The target is a putative dioxygenase from Gammaproteobacteria, or possibly one domain of it. Its binding site is a mostly helical surface with many hydrophobic side chains.

Target sequence: MDYSSYLKLNELLSLQQPRSPSSEHRNECLFIIVHQVHELWFKQLINEIHYAIELVGKGAVSDAISVMARINTITQTIVNQMPVINTLTAHEFHRFREYLGSASGFQSYQFDGIEALLGKANSKKQKAATLSIR

The starting design is a 70-residue minibinder: SRIEELFALFSELAEAIDWLGKNADPDAAEILADLLEELLEALRPQVPDPEEWRRRYDEIMRIARRFREQ

Backbone model:
């Protein structure tokens, strides 16, 4: 088994399937990739925290400290990579947004808020609720 | 102490959860806050002073759930 087959790279790298017209694919693919990476780290993070809960519960405090250091490193990685979304302008996001439906989630709320501040304050505030992705 | 070191690591996670809830993924932040609460509950028997555990629990969970404000 080689690197590519072990990691399922052919499958993994085919999962970015934009819904917008081809002129918008470059920006939509950035959106897809950032969120797919977030979900992968979140999956691992949940597993690590469950393990830390087990260690603390049986008094393995030194081992729990080591796992908590990993947990905080993973969480900081998520925090640090999410600003990649901020390289999309509100204009760029809105050009593919309609093709996402409910999948646009919290990012739709953030970009709508920016447009309201630039054009019409308060009329579209937080009524577009946060979406559950889990 | 090792217990104080754990509390410091929990506080660090709480700040990151708050950031995630405000800026990126509030549903993920809710899940992580619930798991952090489980961590704090699991630590309870290891903390000799139950008033210290309660104080740190309240502080840490207030931070982790601060993103709910507004």
């Amino acid at each position: 088994m080689d690197y590519s087959s072990y990691l399922k790279l052919n499958e993994l790298l085919s999962l970015q399937q934009p819904r917008s017209p081809s002129s918008e694919h470059r920006n939509e693919c950035l959106f897809i990739i950032v969120h797919q990476v977030h979900e992968l780290w979140f999956k691992q993070l949940i597993n690590e925290i469950h393990y830390a809960i087990e260690l603390v519960g049986k008094g393995a405090v030194s081992d729990a400290i080591s796992v908590m250091a990993r947990i905080n490193t993973i969480t900081q990685t998520i925090v640090n990579q999410m600003p990649v979304i901020n390289t999309l302008t509100a204009h760029e996001f809105h050009r593919f947004r309609e093709y996402l439906g409910s999948a646009s989630g919290f990012q739709s709320y953030q970009f709508d808020g920016i447009e309201a501040l630039l054009g019409k304050a308060n009329s579209k505030k937080q009524k577009a609720a946060t979406l559950s992705i889990r | 102490s090792r217990i104080e070191e754990l509390f410091a690591l929990f506080s660090e996670l709480a700040e990151a959860i708050d950031w995630l809830g405000k800026n990126a993924d509030p549903d993920a932040a809710e899940i992580l806050a619930d798991l952090l609460e489980e961590l704090l509950e699991a630590l309870r028997p290891q903390v000799p002073d139950p008033e210290e555990w309660r104080r740190r629990y309240d502080e840490i969970m207030r931070i982790a759930r601060r993103f709910r404000e507004q």

All structures and outcomes here are computed rather than measured, so each verdict on binding is a prediction from a modelled interface. Mutations are always in the binder, and each mutant is compared with the baseline, the best design so far.

What does P26S, at the start of helix 2, do to the starting design?

Result: It is predicted to weaken binding. Proline rests against target F106 and T130, whereas serine finds no lasting partner. The binder shifts, and its N23 loses a backbone hydrogen bond to target Q110.

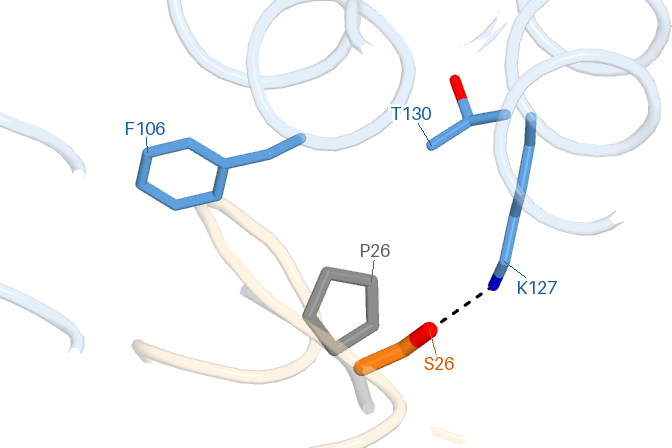
P26S is shown with the old side chain gray, the new one orange, and target F106, K127 and T130 blue. In every panel, a dashed line is a polar contact in that particular model; the discussion ignores those that don't recur across predictions.

How does E5A in helix 1 fare?

Result: The modelled interaction gets much weaker. Glutamate lies against target I65, but with alanine the binder cannot be placed reliably. The longer side chain, its charge or both may matter.

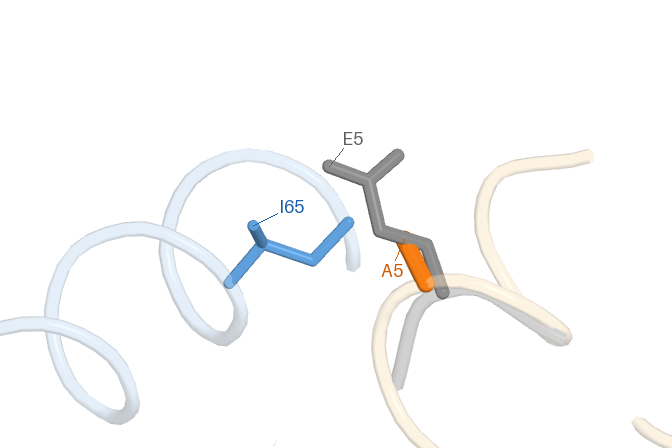
E5A is shown beside target I65.

What happens when W19K in helix 1 accompanies Q46L in helix 2?

Result: This mutant is a far poorer predicted binder. In the baseline, W19 covers target V79 and M82, while Q46 grazes target V56 and G59. The mutant's placement is uncertain. Lysine may suit that hydrophobic patch badly, but the two effects cannot be separated.

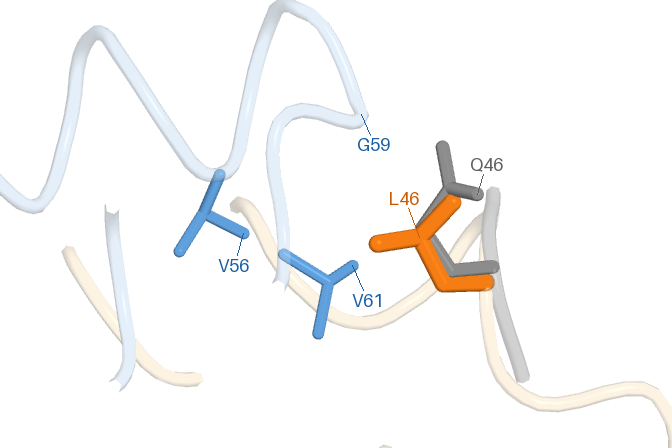
Q46L appears with target V56, G59 and V61.

What about E12Q in helix 1 with L39A in helix 2?

Result: The pair is predicted to be harmful, and no dependable binding arrangement emerges. Beforehand, E12 meets target N72 and L39 nestles among target I49, A52 and I53. Alanine could leave a hydrophobic gap, although its effect is not isolated.

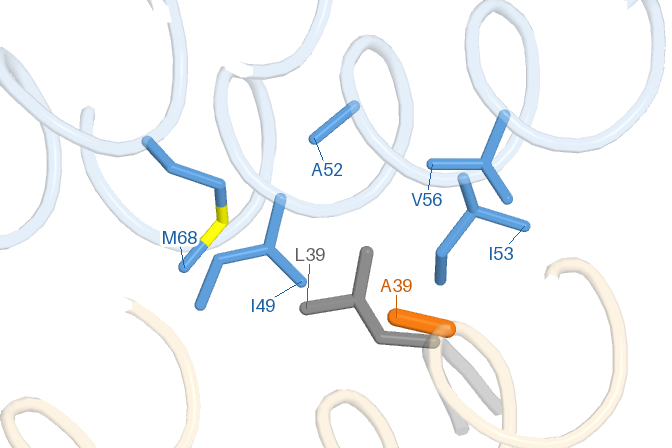
L39A is shown among target I49, A52, I53, V56 and M68.

How do D25N in the loop and D27E in helix 2 affect the design?

Result: Together they are predicted to strengthen binding greatly, and they enter the baseline. N25 keeps aspartate's hydrogen bond to target H38 while removing a negative charge near target E39, plausibly easing repulsion. Position 27 trades a faint contact with target S132 for one with F106.

The binder also moves: its L13 gains target M68, its P26 leaves target F106, and its N23 loses the backbone hydrogen bond to target Q110. Neither mutation can take sole credit.

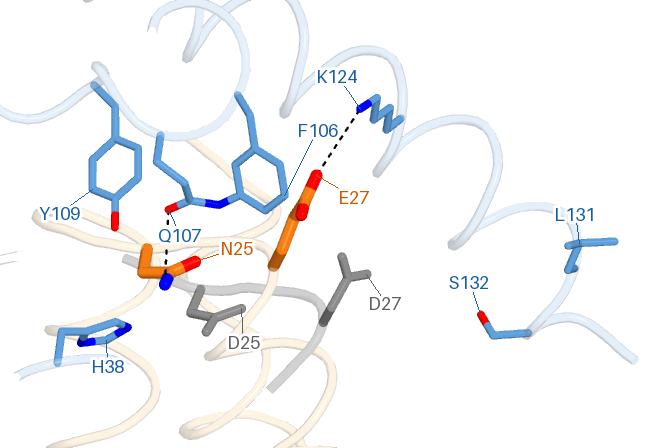
D25N and D27E appear with target residues including H38, F106 and S132.

What follows from N25R in the loop plus L43D in helix 2?

Result: The mutant is far inferior by the score, with no trustworthy pose. In the baseline, N25 hydrogen-bonds to target H38 and L43 sits against target V56. Arginine may be too bulky, or aspartate too costly to bury beside valine.

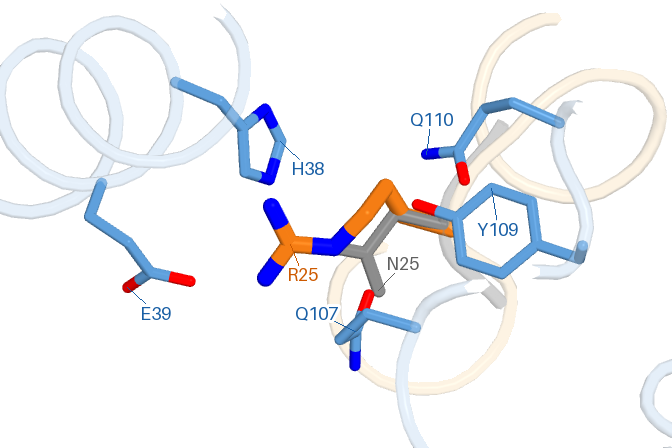
N25R is overlaid on the earlier pose, near target H38 and E39.

How does the design respond to E5F?

Result: Predicted binding weakens sharply. The binder shifts, and phenylalanine only brushes target I65, where glutamate makes steady contact. Since alanine also fares badly, this position may favor a long polar side chain despite its hydrophobic neighbor.

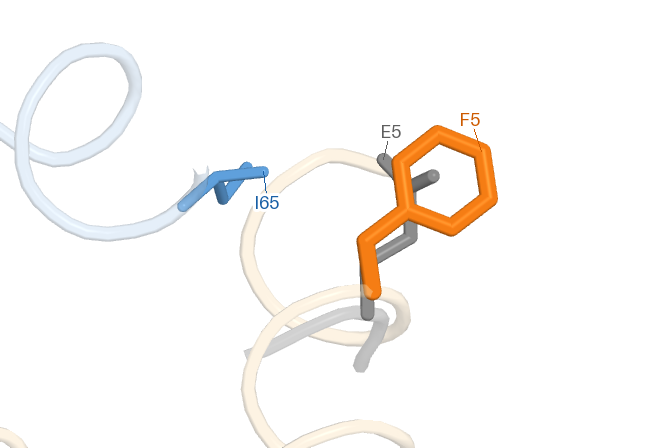
E5F is shown next to target I65.

What does the charge reversal E12K do?

Result: It is predicted to be harmless, but offers no gain and is not kept. Lysine lies against target N72 as glutamate does, suggesting that this contact does not need a negative charge.

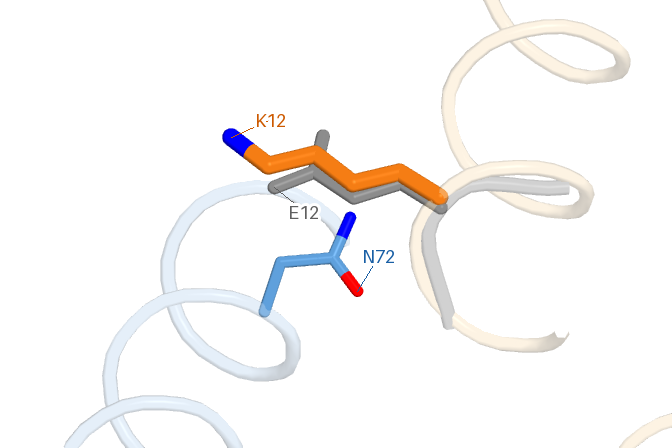
E12K appears beside target N72.

What is the effect of A28M, early in helix 2?

Result: The modelled interaction gets stronger, and A28M joins the baseline. Both side chains contact target F42, but the longer, flexible methionine may cover its ring more fully. The pose adjusts, bringing binder L35 against target H50.

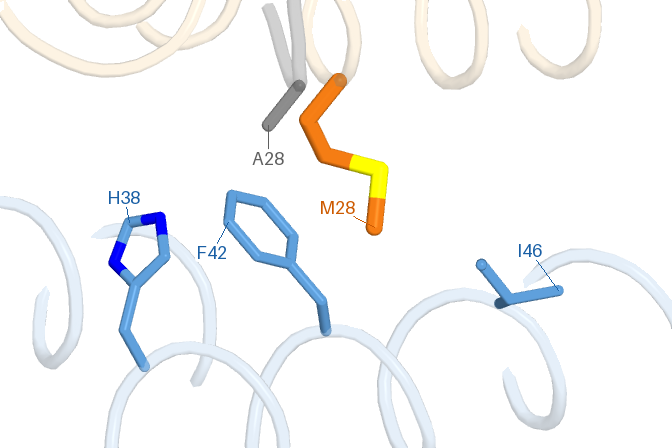
A28M is shown with target H38, F42 and I46.

How does A16P, within helix 1, compare?

Result: Predicted binding is about the same, so alanine stays. Proline sits more firmly on target T75, and binder L20 gains target I78. Meanwhile binder I3 and L13 lose target V61 and M68, respectively. These changes may cancel, although proline usually strains a helix.

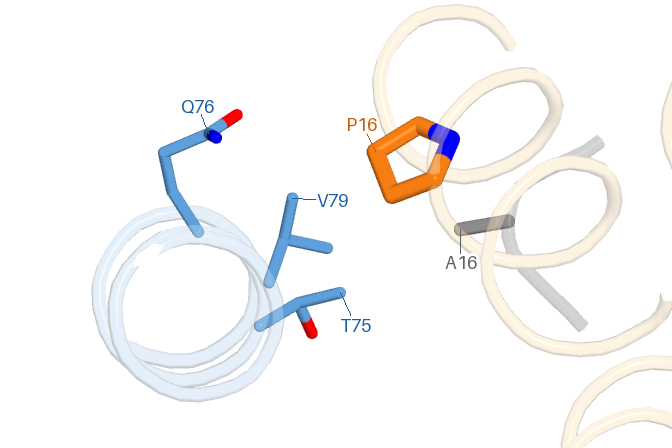
A16P appears with target T75, Q76 and V79.

What comes of combining L9A and A24G in helix 1?

Result: The mutant ties with the baseline by the score and is set aside. Position 9 loses target I65 but keeps target M68 and its backbone hydrogen bond to target N72. Glycine retains little of alanine's contact with target M82. A new backbone hydrogen bond between binder L13 and target N72 may compensate.

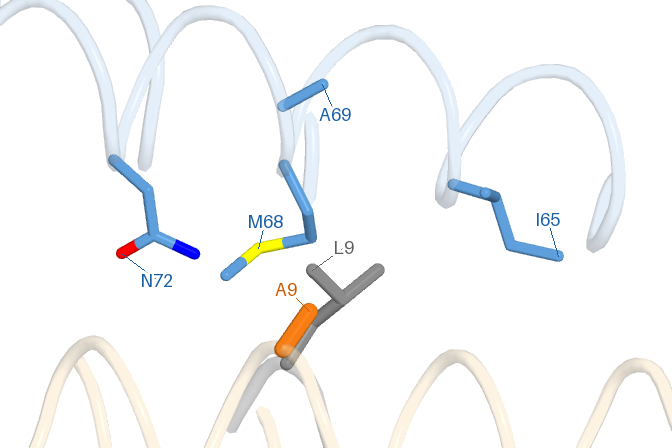
L9A is shown among target I65, M68, A69 and N72.

What do N23Y and P26G, flanking the loop, do together?

Result: The modelled interaction hardly changes in strength, and the baseline stands. Position 23 swaps a glancing contact with target L117 for equally light ones with M82 and G113. Glycine gives up proline's contact with target Y109, and binder L35 leaves target H50. The contacts do not explain why these losses cost so little.

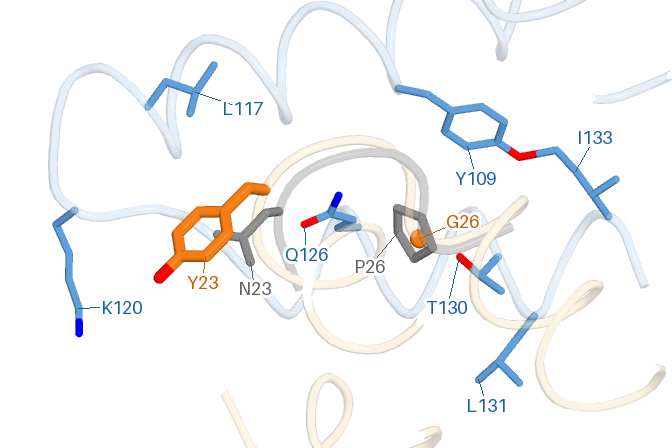
N23Y and P26G appear with target residues including Y109 and L117.

How do I3V and L6W, early in helix 1, perform?

Result: They are predicted to be very harmful. Valine loses isoleucine's contact with target V61, while tryptophan keeps leucine's target partners V61, A64 and I65 and adds M68. Binder L9 and L39 lose target I65 and I49, respectively, and binder Q46 loses a hydrogen bond to the backbone of target V56. Other contacts form, including a hydrogen bond from binder E12 to target N72, but the pair may distort a close fit.

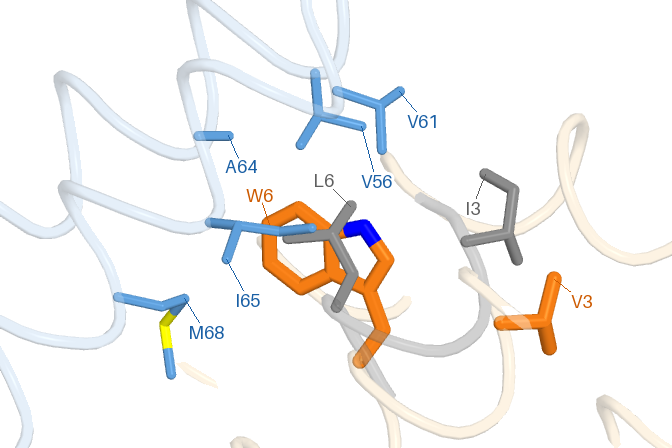
I3V and L6W are shown with target V56, V61, A64, I65 and M68.

What happens with L6E and L13E in helix 1?

Result: This is a much poorer predicted binder, and its position on the target is unresolved. In the baseline, L6 contacts target V61, A64 and I65, and L13 contacts target M68, I71 and T75. Burying two carboxylates on this largely nonpolar surface is probably costly.

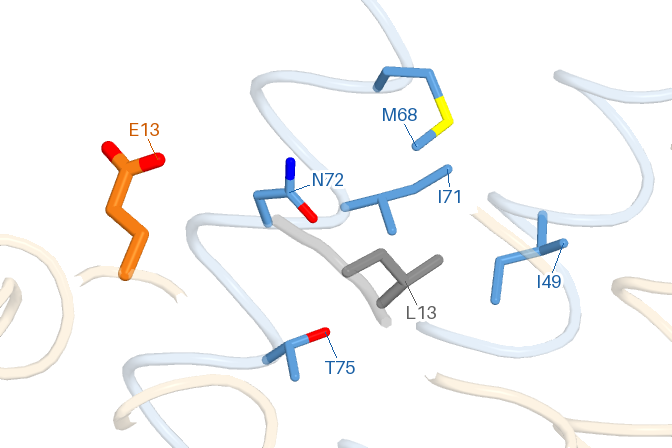
L13E is overlaid on the earlier pose, near target M68, I71 and T75.

Where does E12R leave the design?

Result: It is level with the baseline by the score and is not adopted. Arginine only skims target N72, while binder L13 gains a backbone hydrogen bond to that residue. As with lysine, positive charge seems acceptable here.

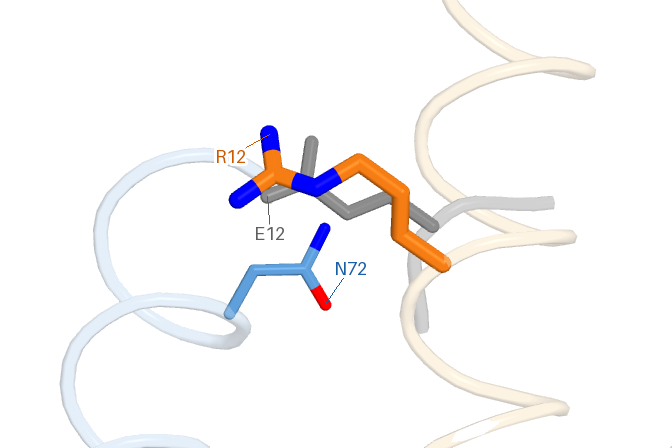
E12R is shown beside target N72.

What is the effect of R2N in helix 1 with E38R in helix 2?

Result: The pair is predicted to be harmless, leaving the baseline in place. Asparagine keeps target I65 but loses arginine's contact with target V61 and hydrogen bond to target S62. Position 38 still leans on target I53, probably through the hydrocarbon stem that both side chains offer.

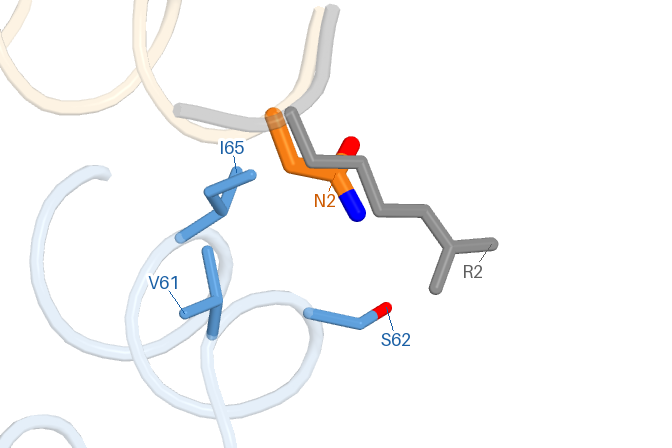
R2N appears with target V61, S62 and I65.

How does N23T, late in helix 1, fare?

Result: Predicted binding is essentially unchanged, and asparagine remains. A marginal contact with target L117 gives way to one with Y109, consistent with a peripheral position. Binder L20 and L35 lose target V79 and H50, respectively, without evident cost.

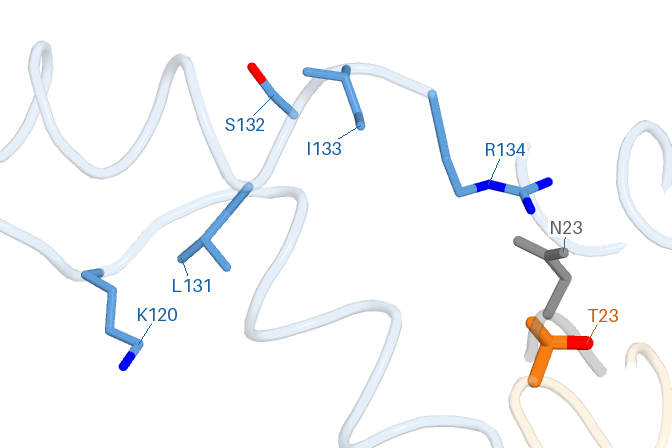
N23T is shown with target K120, L131, S132, I133 and R134.

What do E12T and W19V do as a pair?

Result: The mutant is an equally good predicted binder and is not carried forward. Threonine maintains the contact with target N72. Valine loses target M82 but holds V79, so a smaller hydrophobic residue may suffice in this setting.

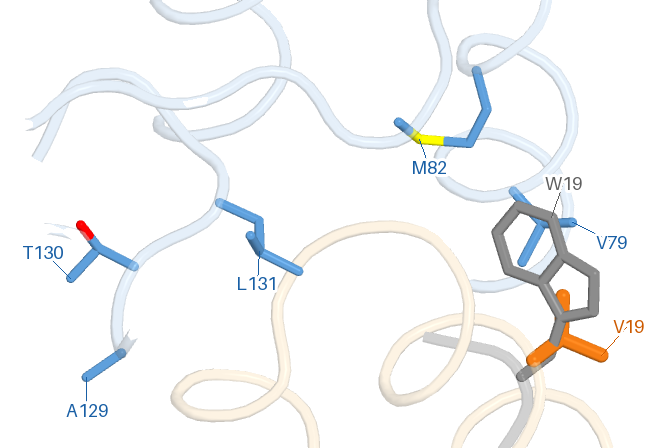
W19V appears with target residues including V79 and M82.

The best design overall carries D25N, D27E and A28M. It is a far better predicted binder than the starting design, and its interface is modelled with confidence.

Final sequence: SRIEELFALFSELAEAIDWLGKNANPEMAEILADLLEELLEALRPQVPDPEEWRRRYDEIMRIARRFREQ

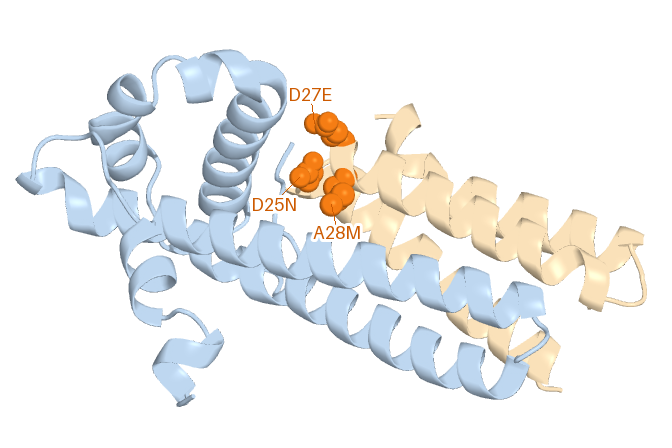
The final complex shows the target in pale blue and the binder in pale orange, with side chains that differ from the start as orange spheres.

For this target, the predictions favor two helices presenting a hydrophobic face. On binder helix 1, L6, L9, F10 and L13 cover the target from V61 to T75, while W19 and L20 meet target V79. On helix 2, M28, L32, L35, L39 and L43 follow the target from F42 to V56, with methionine preferred to alanine at position 28.

Among the binder's polar positions, the predictions favor keeping E5 and pairing a neutral, hydrogen-bonding N25 with E27. Positions 12 and 23 accept several side chains. They disfavor alanine or phenylalanine at 5 and, in the starting design, serine at 26. On the evidence of paired mutations only, they also argue against charge at 6, 13, 19 or 43, tryptophan at 6, and alanine at 39.